Researcher: Which surface of the target, a Pseudomonadota glutaredoxin, does this antibody Fv cover?

Target: MDVNERIESQLRSHPVLLYMKGTPDFPQCGFSAQTVAALRAVGKPFAYVNIFEDPEVREGLKTYSNWPTYPQLYVNGELIGGCDIALEMYHSGELKTVLESASPPPAEGASGEPLSS

Starting Fv: VH: EVQLLESGGGLVQPGGSLRLSCAASGFTFKNNAMSWVRQAPGKGLEWVSSIMSIIGLTYYADSVKGRFTISRDNSKNTLYLQMNSLRAEDTAVYYCARFPLQVYRGESPDNVWGQGTTVTVSS VL: QAVLTQPASLSASPGASASLTCTLRSGMNLDDYFFYWYQQKPGSPPQYLLRYYSDSNKQQGSGVPSRFSGSKDASANAGILLISGLQSEDEADYYCMIMNGLRYVFGGGTKLTVL

This is the structural model for those sequences.
């Protein structure tokens, strides 16, 4: 499958999707860790992709979004930004509003869920 | 063919208001972030504002924040810039631009500029 | 300090090459940015030339001749637009742009004279 098709499928399947270094429970860079912390503080469920485990997506997403760094946060398939923007939006209250505009939340208790095949 | 057509420019006094429009065609407008860029006479290019496609987040240059409002009407394929509290330094040609952020299949990745509309702020 | 610095003018002979620089502010990391380049002739809107992040991640604008190319110079912390085989119609103003946090920043522009 073409990497752009994989990326588009991921974005269509998950209203809030974080491409990050590591996992939400074990982030492997400070920017990814801070972004996860902001998302968890808002309390809305999100899916993630650990780009260290998917080199094709890691390189392909830079071209797909014209955004060469990680993390990358998507809501309803649209790039919201990286760590700096997510934190700015968290402190202003805007992140909560944006996450609430996504598809209805999944069943209770889901947060930071991995993509599964 | 991607086309962007600006309108609404003119002569206005300081403190006045204008609303610019940009009619878009040849691409899926609702999927694309849109921007305004201006150029004062004899000067360089200055980014003014952008609006995202799906969620509609907006971003402004510091020089216009609080005075200008970017908006879009996806049903009309039209981008707007409401300019309030205009100053002499806002005198410029204003360009509508598409700077693709995400590249969707079947869409051109090219940056596209309109022809511009002139705003003159003068007593 | 300006985010992007371009020399105000540059001259080069027909058939030669011109290397136009776009220097990032001190402390900004070259690897964090795509460089976008635009050509503007008098009385006309800017025209998109190309974008460059790396040799494996770049895009030439539709109809833009291959003699226009992008690169980066790590020692100068700069994006580069190379124009080879200069022609008289290449005489124009050239702007670089980056995206920084979903906000765009233009360089001041370089007036290229072909003489």
């Amino acid at each position: 499958m073409d990497v752009n098709e994989r990326i588009e499928s991921q974005l269509r399947s998950h209203p809030v999707l974080l491409y990050m270094k590591g996992t939400p429970d074990f982030p492997q860079c400070g920017f990814s860790a801070q972004t996860v912390a902001a998302l968890r503080a808002v309390g809305k469920p999100f899916a993630y992709v650990n780009i260290f485990e998917d080199p094709e997506v890691r390189e392909g997403l830079k071209t797909y979004s014209n955004w060469p760094t990680y993390p990358q946060l998507y809501v309803n398939g649209e790039l919201i930004g990286g760590c700096d923007i997510a934190l700015e939006m968290y402190h202003s209250g805007e992140l909560k509003t944006v996450l609430e505009s996504a598809s209805p939340p999944p069943a209770e208790g889901a947060s930071g869920e991995p993509l599964s095949s | 063919e991607v086309q962007l057509l600006e309108s609404g420019g003119g002569l206005v006094q300081p403190g006045g208001s204008l609303r610019l429009s940009c009619a878009a065609s040849g691409f899926t407008f609702k999927n694309n972030a849109m921007s305004w860029v201006r150029q004062a006479p004899g000067k360089g290019l200055e980014w003014v504002s952008s609006i995202m496609s799906i969620i509609g987040l907006t971003y402004y240059a510091d020089s216009v924040k609080g005075r200008f409002t970017i908006s879009r009407d996806n049903s009309k394929n039209t981008l707007y810039l409401q300019m309030n509290s205009l100053r002499a330094e806002d005198t410029a040609v204003y360009y509508c631009a598409r700077f693709p952020l995400q590249v969707y299949r079947g869409e051109s990745p090219d940056n596209v500029w309109g022809q511009g509309t002139t705003v003159t702020v003068s007593s | 300090q300006a985010v992007l610095t371009q020399p105000a003018s540059l001259s080069a002979s027909p058939g030669a090459s011109a290397s136009l620089t776009c220097t990032l502010r001190s402390g900004m990391n070259l690897d964090d940015y795509f460089f976008y380049w635009y050509q503007q002739k008098p009385g006309s809107p800017p025209q998109y030339l190309l974008r460059y992040y790396s040799d494996s991640n770049k895009q030439q604008g539709s109809g833009v001749p291959s003699r226009f190319s992008g690169s980066k110079d790590a020692s100068a912390n700069a994006g580069i637009l190379l124009i080879s085989g200069l022609q008289s119609e290449d005489e124009a103003d050239y702007y670089c742009m980056i995206m920084n946090g979903l906000r765009y920043v233009f360089g001041g522009g370089t007036k290229l004279t072909v003489l």

Modeller: It covers the strand around E78, the loop around N66 and W67, and neighbouring helices. Numbering is sequential along each chain. All structures and binding effects here are predictions, not measurements.

Researcher: Does binding get worse or better with heavy-chain R105L and light-chain Y53L/M99L?

Modeller: Worse, most likely. Leucine cannot keep heavy-chain R105's salt bridge to target E5, and the replaced light-chain residues rest against target P68 and W67. The variant has no reliable pose, so the cause is uncertain.

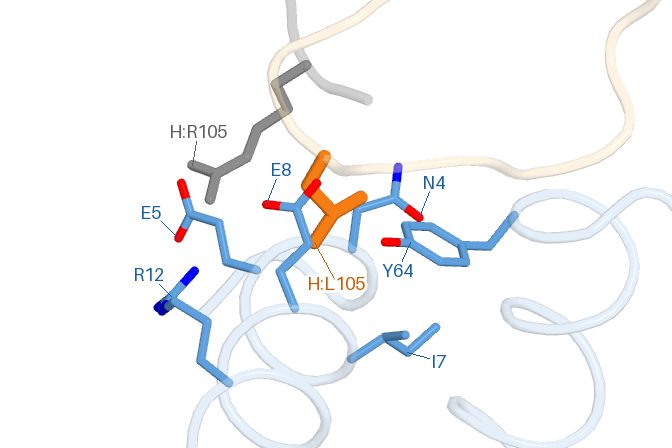
Heavy-chain R105L overlaid on the earlier pose near target E5 and E8, with the old side chain gray, the new orange and target residues blue. These views use one predicted model apiece and draw its polar contacts as dashes; a bond that most other predictions lack is treated as absent in the text.

Researcher: Does heavy-chain S53P/Q102H/Y104R help or hurt?

Modeller: It is predicted to help, and becomes the running best. The contacts don't explain why: P53 gives up hydrogen bonds to target E78, H102 loses those to target G77 and L79 while staying against Y64, and R104 finds no steady partner.

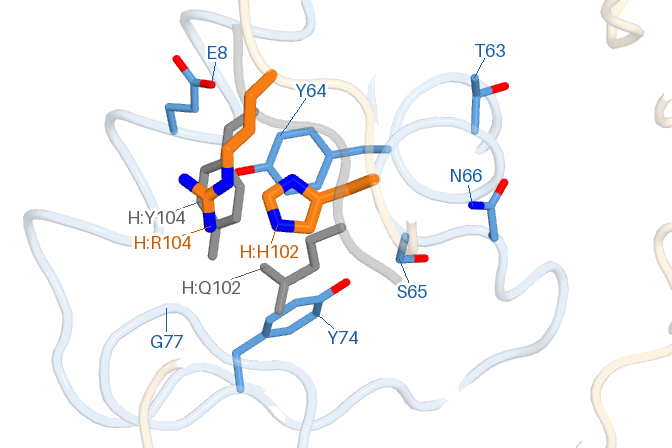
Heavy-chain Q102H/Y104R near target E8, Y64 and G77.

Researcher: Is heavy-chain L57R worse at binding than the running best?

Modeller: No, they're predicted to be comparable, so leucine stays. Arginine trades packing on target I80 for contact with M89 and a salt bridge to E94, plausibly an even exchange.

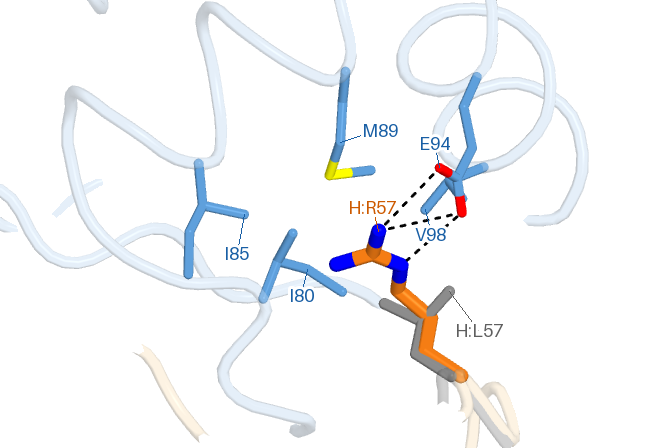
Heavy-chain L57R near target I80, M89 and E94.

Researcher: Would you expect heavy-chain I54N with light-chain R51Y/L102Y to destabilise the complex?

Modeller: Yes, likely severely. In the running best, heavy-chain I54 lies against target E78, light-chain R51 hydrogen-bonds to target N66, and light-chain L102 covers target W67 and I85. No dependable pose shows which replacement does the harm.

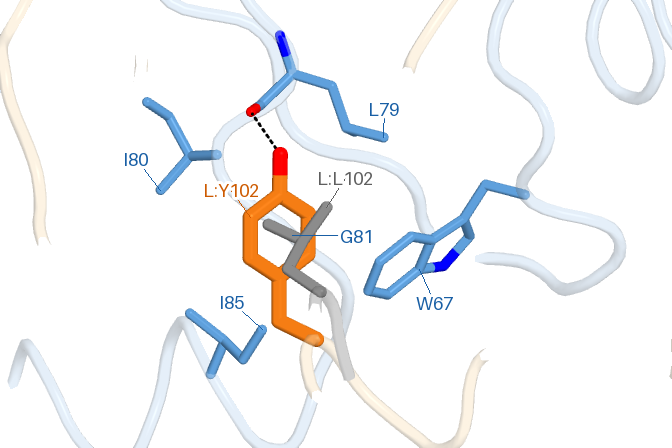
Light-chain L102Y near target W67 and I85.

Researcher: Does heavy-chain P100Y weaken the interaction?

Modeller: No, the modelled interaction tightens, and tyrosine carries forward. In CDR-H3, proline meets target N66 through a backbone hydrogen bond, whereas tyrosine packs against it. The ring's broader surface may explain the gain in this setting.

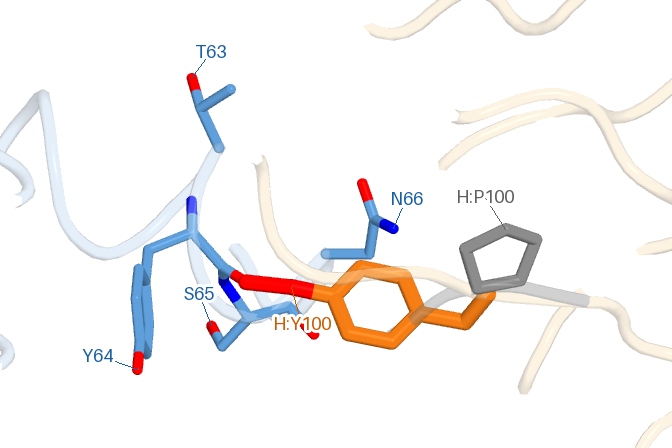
Heavy-chain P100Y near target N66.

Researcher: If built, would heavy-chain I55F/L57I with light-chain Y53L beat the running best?

Modeller: Probably not; it would fall far short. Heavy-chain F55 adds target N76, I80 and V98 to its contacts with V75 and E78, while heavy-chain I57 only grazes I80, where leucine packed. Light-chain L53 still meets target P68. Touching more residues need not mean fitting better.

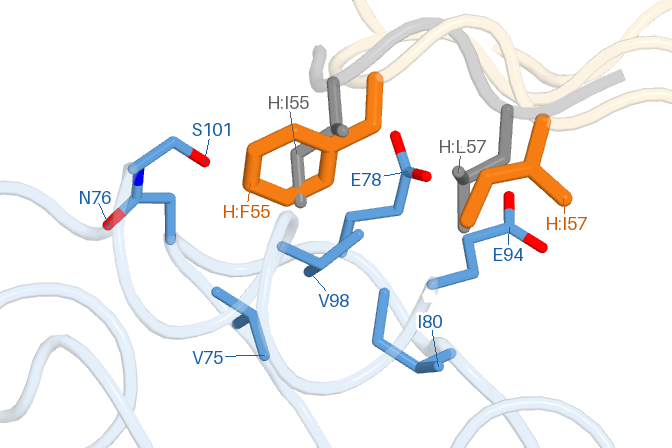
Heavy-chain I55F/L57I near target V75, I80 and V98.

Researcher: Is binding worse or better with heavy-chain Y100L and light-chain Y36L/N57Q?

Modeller: Worse, most likely. Both leucines make less contact with target N66 than the tyrosines do. The longer light-chain Q57 exchanges a hydrogen bond to target T63 for one to E59's backbone, and leans on K62. Any of these shifts could contribute.

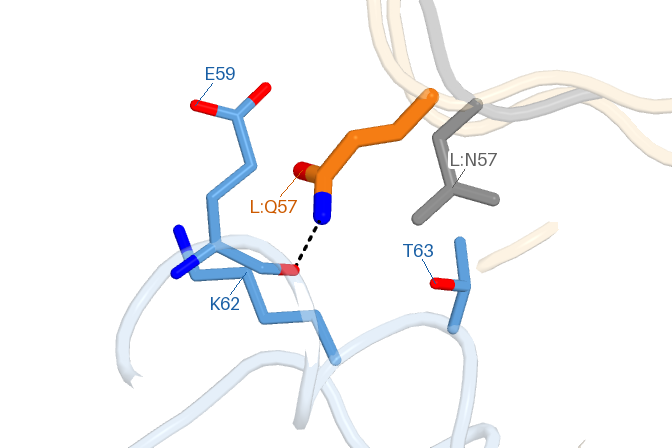
Light-chain N57Q near target E59, K62 and T63.

Researcher: Does light-chain N57Y alone help or hurt?

Modeller: It hurts predicted binding badly. The CDR-L2 asparagine sits against target T63 and hydrogen-bonds to it. A bulky ring probably cannot reproduce that close polar fit, though its placement is unresolved.

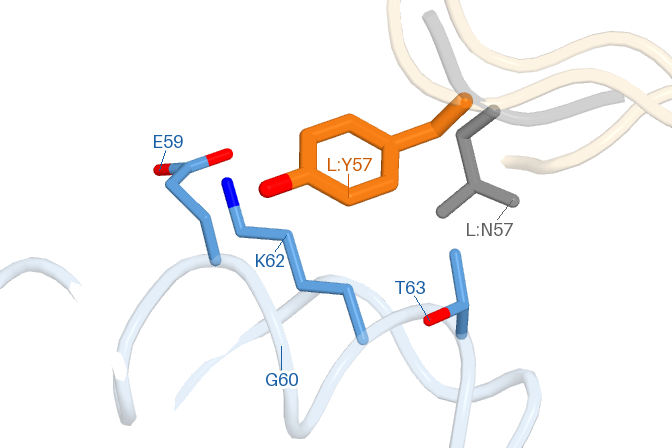
Light-chain N57Y near target K62 and T63.

Researcher: Is heavy-chain I55L with light-chain G101S a worse binder than the running best?

Modeller: No, it's predicted to be better, and both are kept. Heavy-chain L55 preserves the contacts with target V75 and E78, while light-chain S101 settles against target I85, which glycine only brushes. That may help, though this round isolates neither replacement. Heavy-chain L57 also slips off target I80.

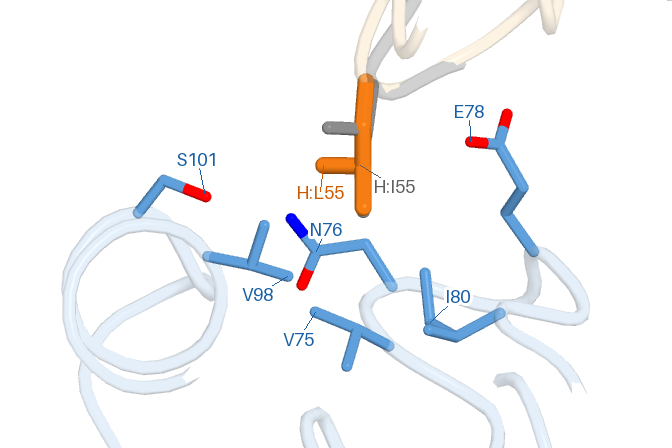
Heavy-chain I55L near target V75 and E78.

Researcher: Would heavy-chain M52R/L57R with light-chain N57S destabilise the complex?

Modeller: Yes, likely by a lot. Heavy-chain R57 gains salt bridges to target E88 and E94, and light-chain S57 retains the hydrogen bond to target T63. But heavy-chain R52 leaves target E78 for L79's backbone, and heavy-chain L55 and light-chain S101 lose their earlier packing, which may outweigh the new charge pairs.

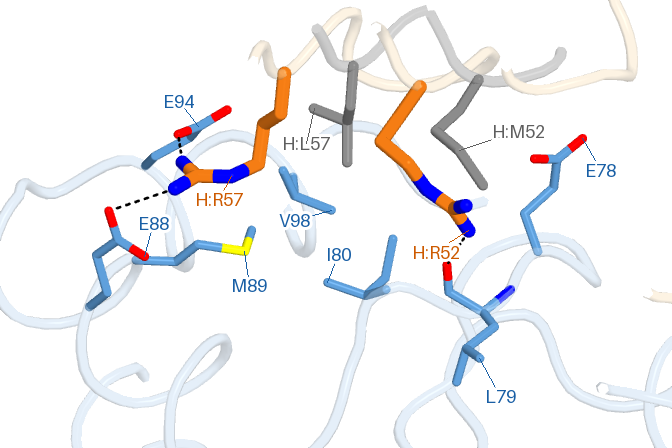
Heavy-chain M52R/L57R near target L79, E88 and E94.

Researcher: Does heavy-chain M52R with light-chain Y104W weaken the interaction?

Modeller: Yes, it weakens the computed interaction. Arginine keeps methionine's packing on target E78 and adds a salt bridge. Neither aromatic at light-chain 104 steadily touches the target, but light-chain M99 loses target W67, so the harm may be indirect.

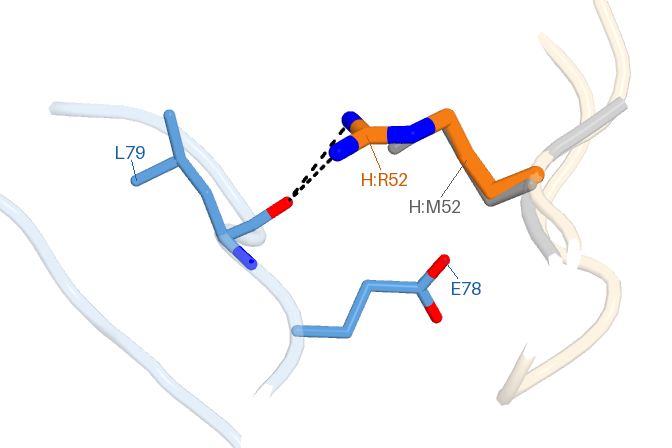
Heavy-chain M52R near target E78 and L79.

Researcher: Assuming heavy-chain I54L/L55G/L57M were built, would it beat the running best?

Modeller: Probably not; it would trail far behind. I54 and L55 hold target E78 through packing and backbone hydrogen bonds. Glycine removes the side chain facing target V75 and may loosen CDR-H2, but there is no trustworthy pose to check.

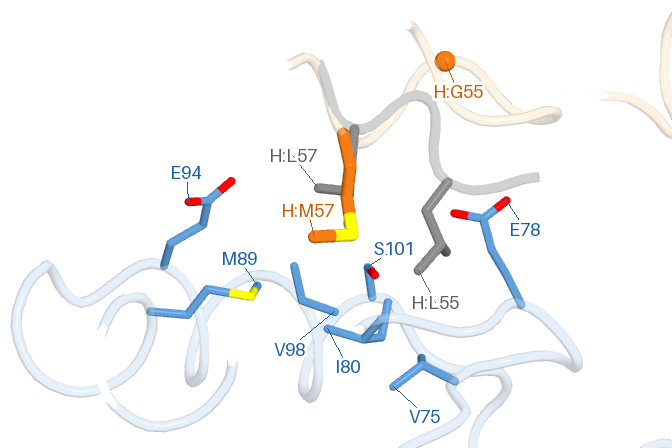
Heavy-chain L55G/L57M overlaid on the earlier pose near target V75, E78 and M89.

Researcher: Does binding get worse or better with heavy-chain L55G/Y100V and light-chain L102M?

Modeller: Much worse, most likely. Heavy-chain 55 again loses its side chain, while the other replacements alter residues facing target N66, W67 and I85. The new contacts are uncertain, leaving glycine a recurring but unproven suspect.

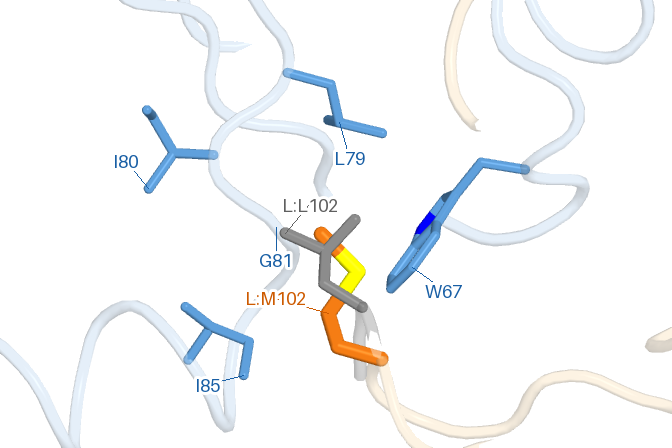
Light-chain L102M near target W67 and I85.

Researcher: Does heavy-chain L57R/Y100P/H102Q help or hurt?

Modeller: It helps in the predictions, giving a new running best. Where histidine only skims the surface, Q102 nestles among target Y64, S65, Y74, E78 and L79, its amide suited to the hydrogen bonds it makes with the G77 and L79 backbone. R57 replaces a loosely touching leucine, meeting target M89 and pairing with E94. P100 keeps a backbone hydrogen bond to target N66, which tyrosine also makes by this stage. The credit cannot be divided among them.

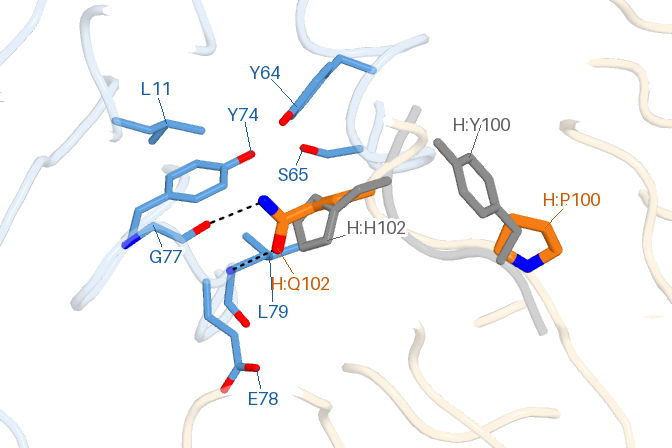
Heavy-chain Y100P/H102Q near target Y64, G77 and L79.

Researcher: Is heavy-chain M52W/Q102T/R105K worse at binding than the running best?

Modeller: Yes, predicted to be far worse. W52 still touches target E78, and K105 keeps the salt bridge to target E5. The shorter T102 holds target Y64 but loses the bonds to G77 and L79, while heavy-chain L101 lets go of target N66 and L79. Lost reach in CDR-H3 is a plausible cause.

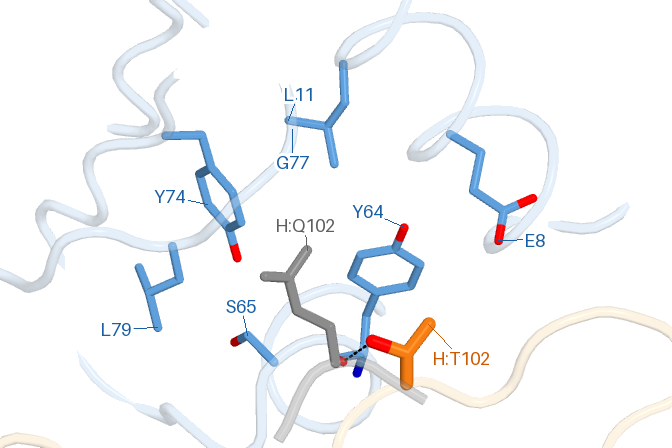
Heavy-chain Q102T near target Y64, G77 and L79.

Researcher: Which design is best overall?

Modeller: The one carrying heavy-chain S53P/I55L/L57R/Y104R and light-chain G101S, predicted to bind far better than the start, with a confidently modelled interface.

Final Fv: VH: EVQLLESGGGLVQPGGSLRLSCAASGFTFKNNAMSWVRQAPGKGLEWVSSIMPILGRTYYADSVKGRFTISRDNSKNTLYLQMNSLRAEDTAVYYCARFPLQVRRGESPDNVWGQGTTVTVSS VL: QAVLTQPASLSASPGASASLTCTLRSGMNLDDYFFYWYQQKPGSPPQYLLRYYSDSNKQQGSGVPSRFSGSKDASANAGILLISGLQSEDEADYYCMIMNSLRYVFGGGTKLTVL

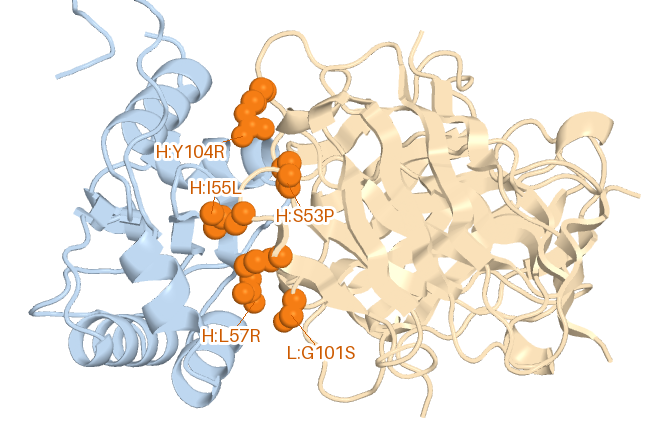
The final complex, with the target pale blue, the binder pale orange and side chains that differ from the start as orange spheres.

Researcher: What does this target want from a binder?

Modeller: Along the target's V75 and E78, the predictions favor hydrophobic heavy-chain M52, I54 and L55, the latter two supplying backbone hydrogen bonds. Heavy-chain P100 and L101 hold target N66, and the long, polar heavy-chain Q102 reaches the strand backbone. Heavy-chain arginines 57 and 105 pair with target E94 and E5.

On the light chain, they favor small, polar N57 at target T63, hydrogen bonding from Y36 and R51 to target N66, aromatic F34 and Y53 against target P68, and packing by M99, S101 and L102 over target W67 and I85.

They argue most directly against tyrosine at light-chain 57. Glycine at heavy-chain 55, arginine at heavy-chain 52 and threonine at heavy-chain 102 also look unfavorable, though only in combinations, as does adding salt bridges at the expense of established packing.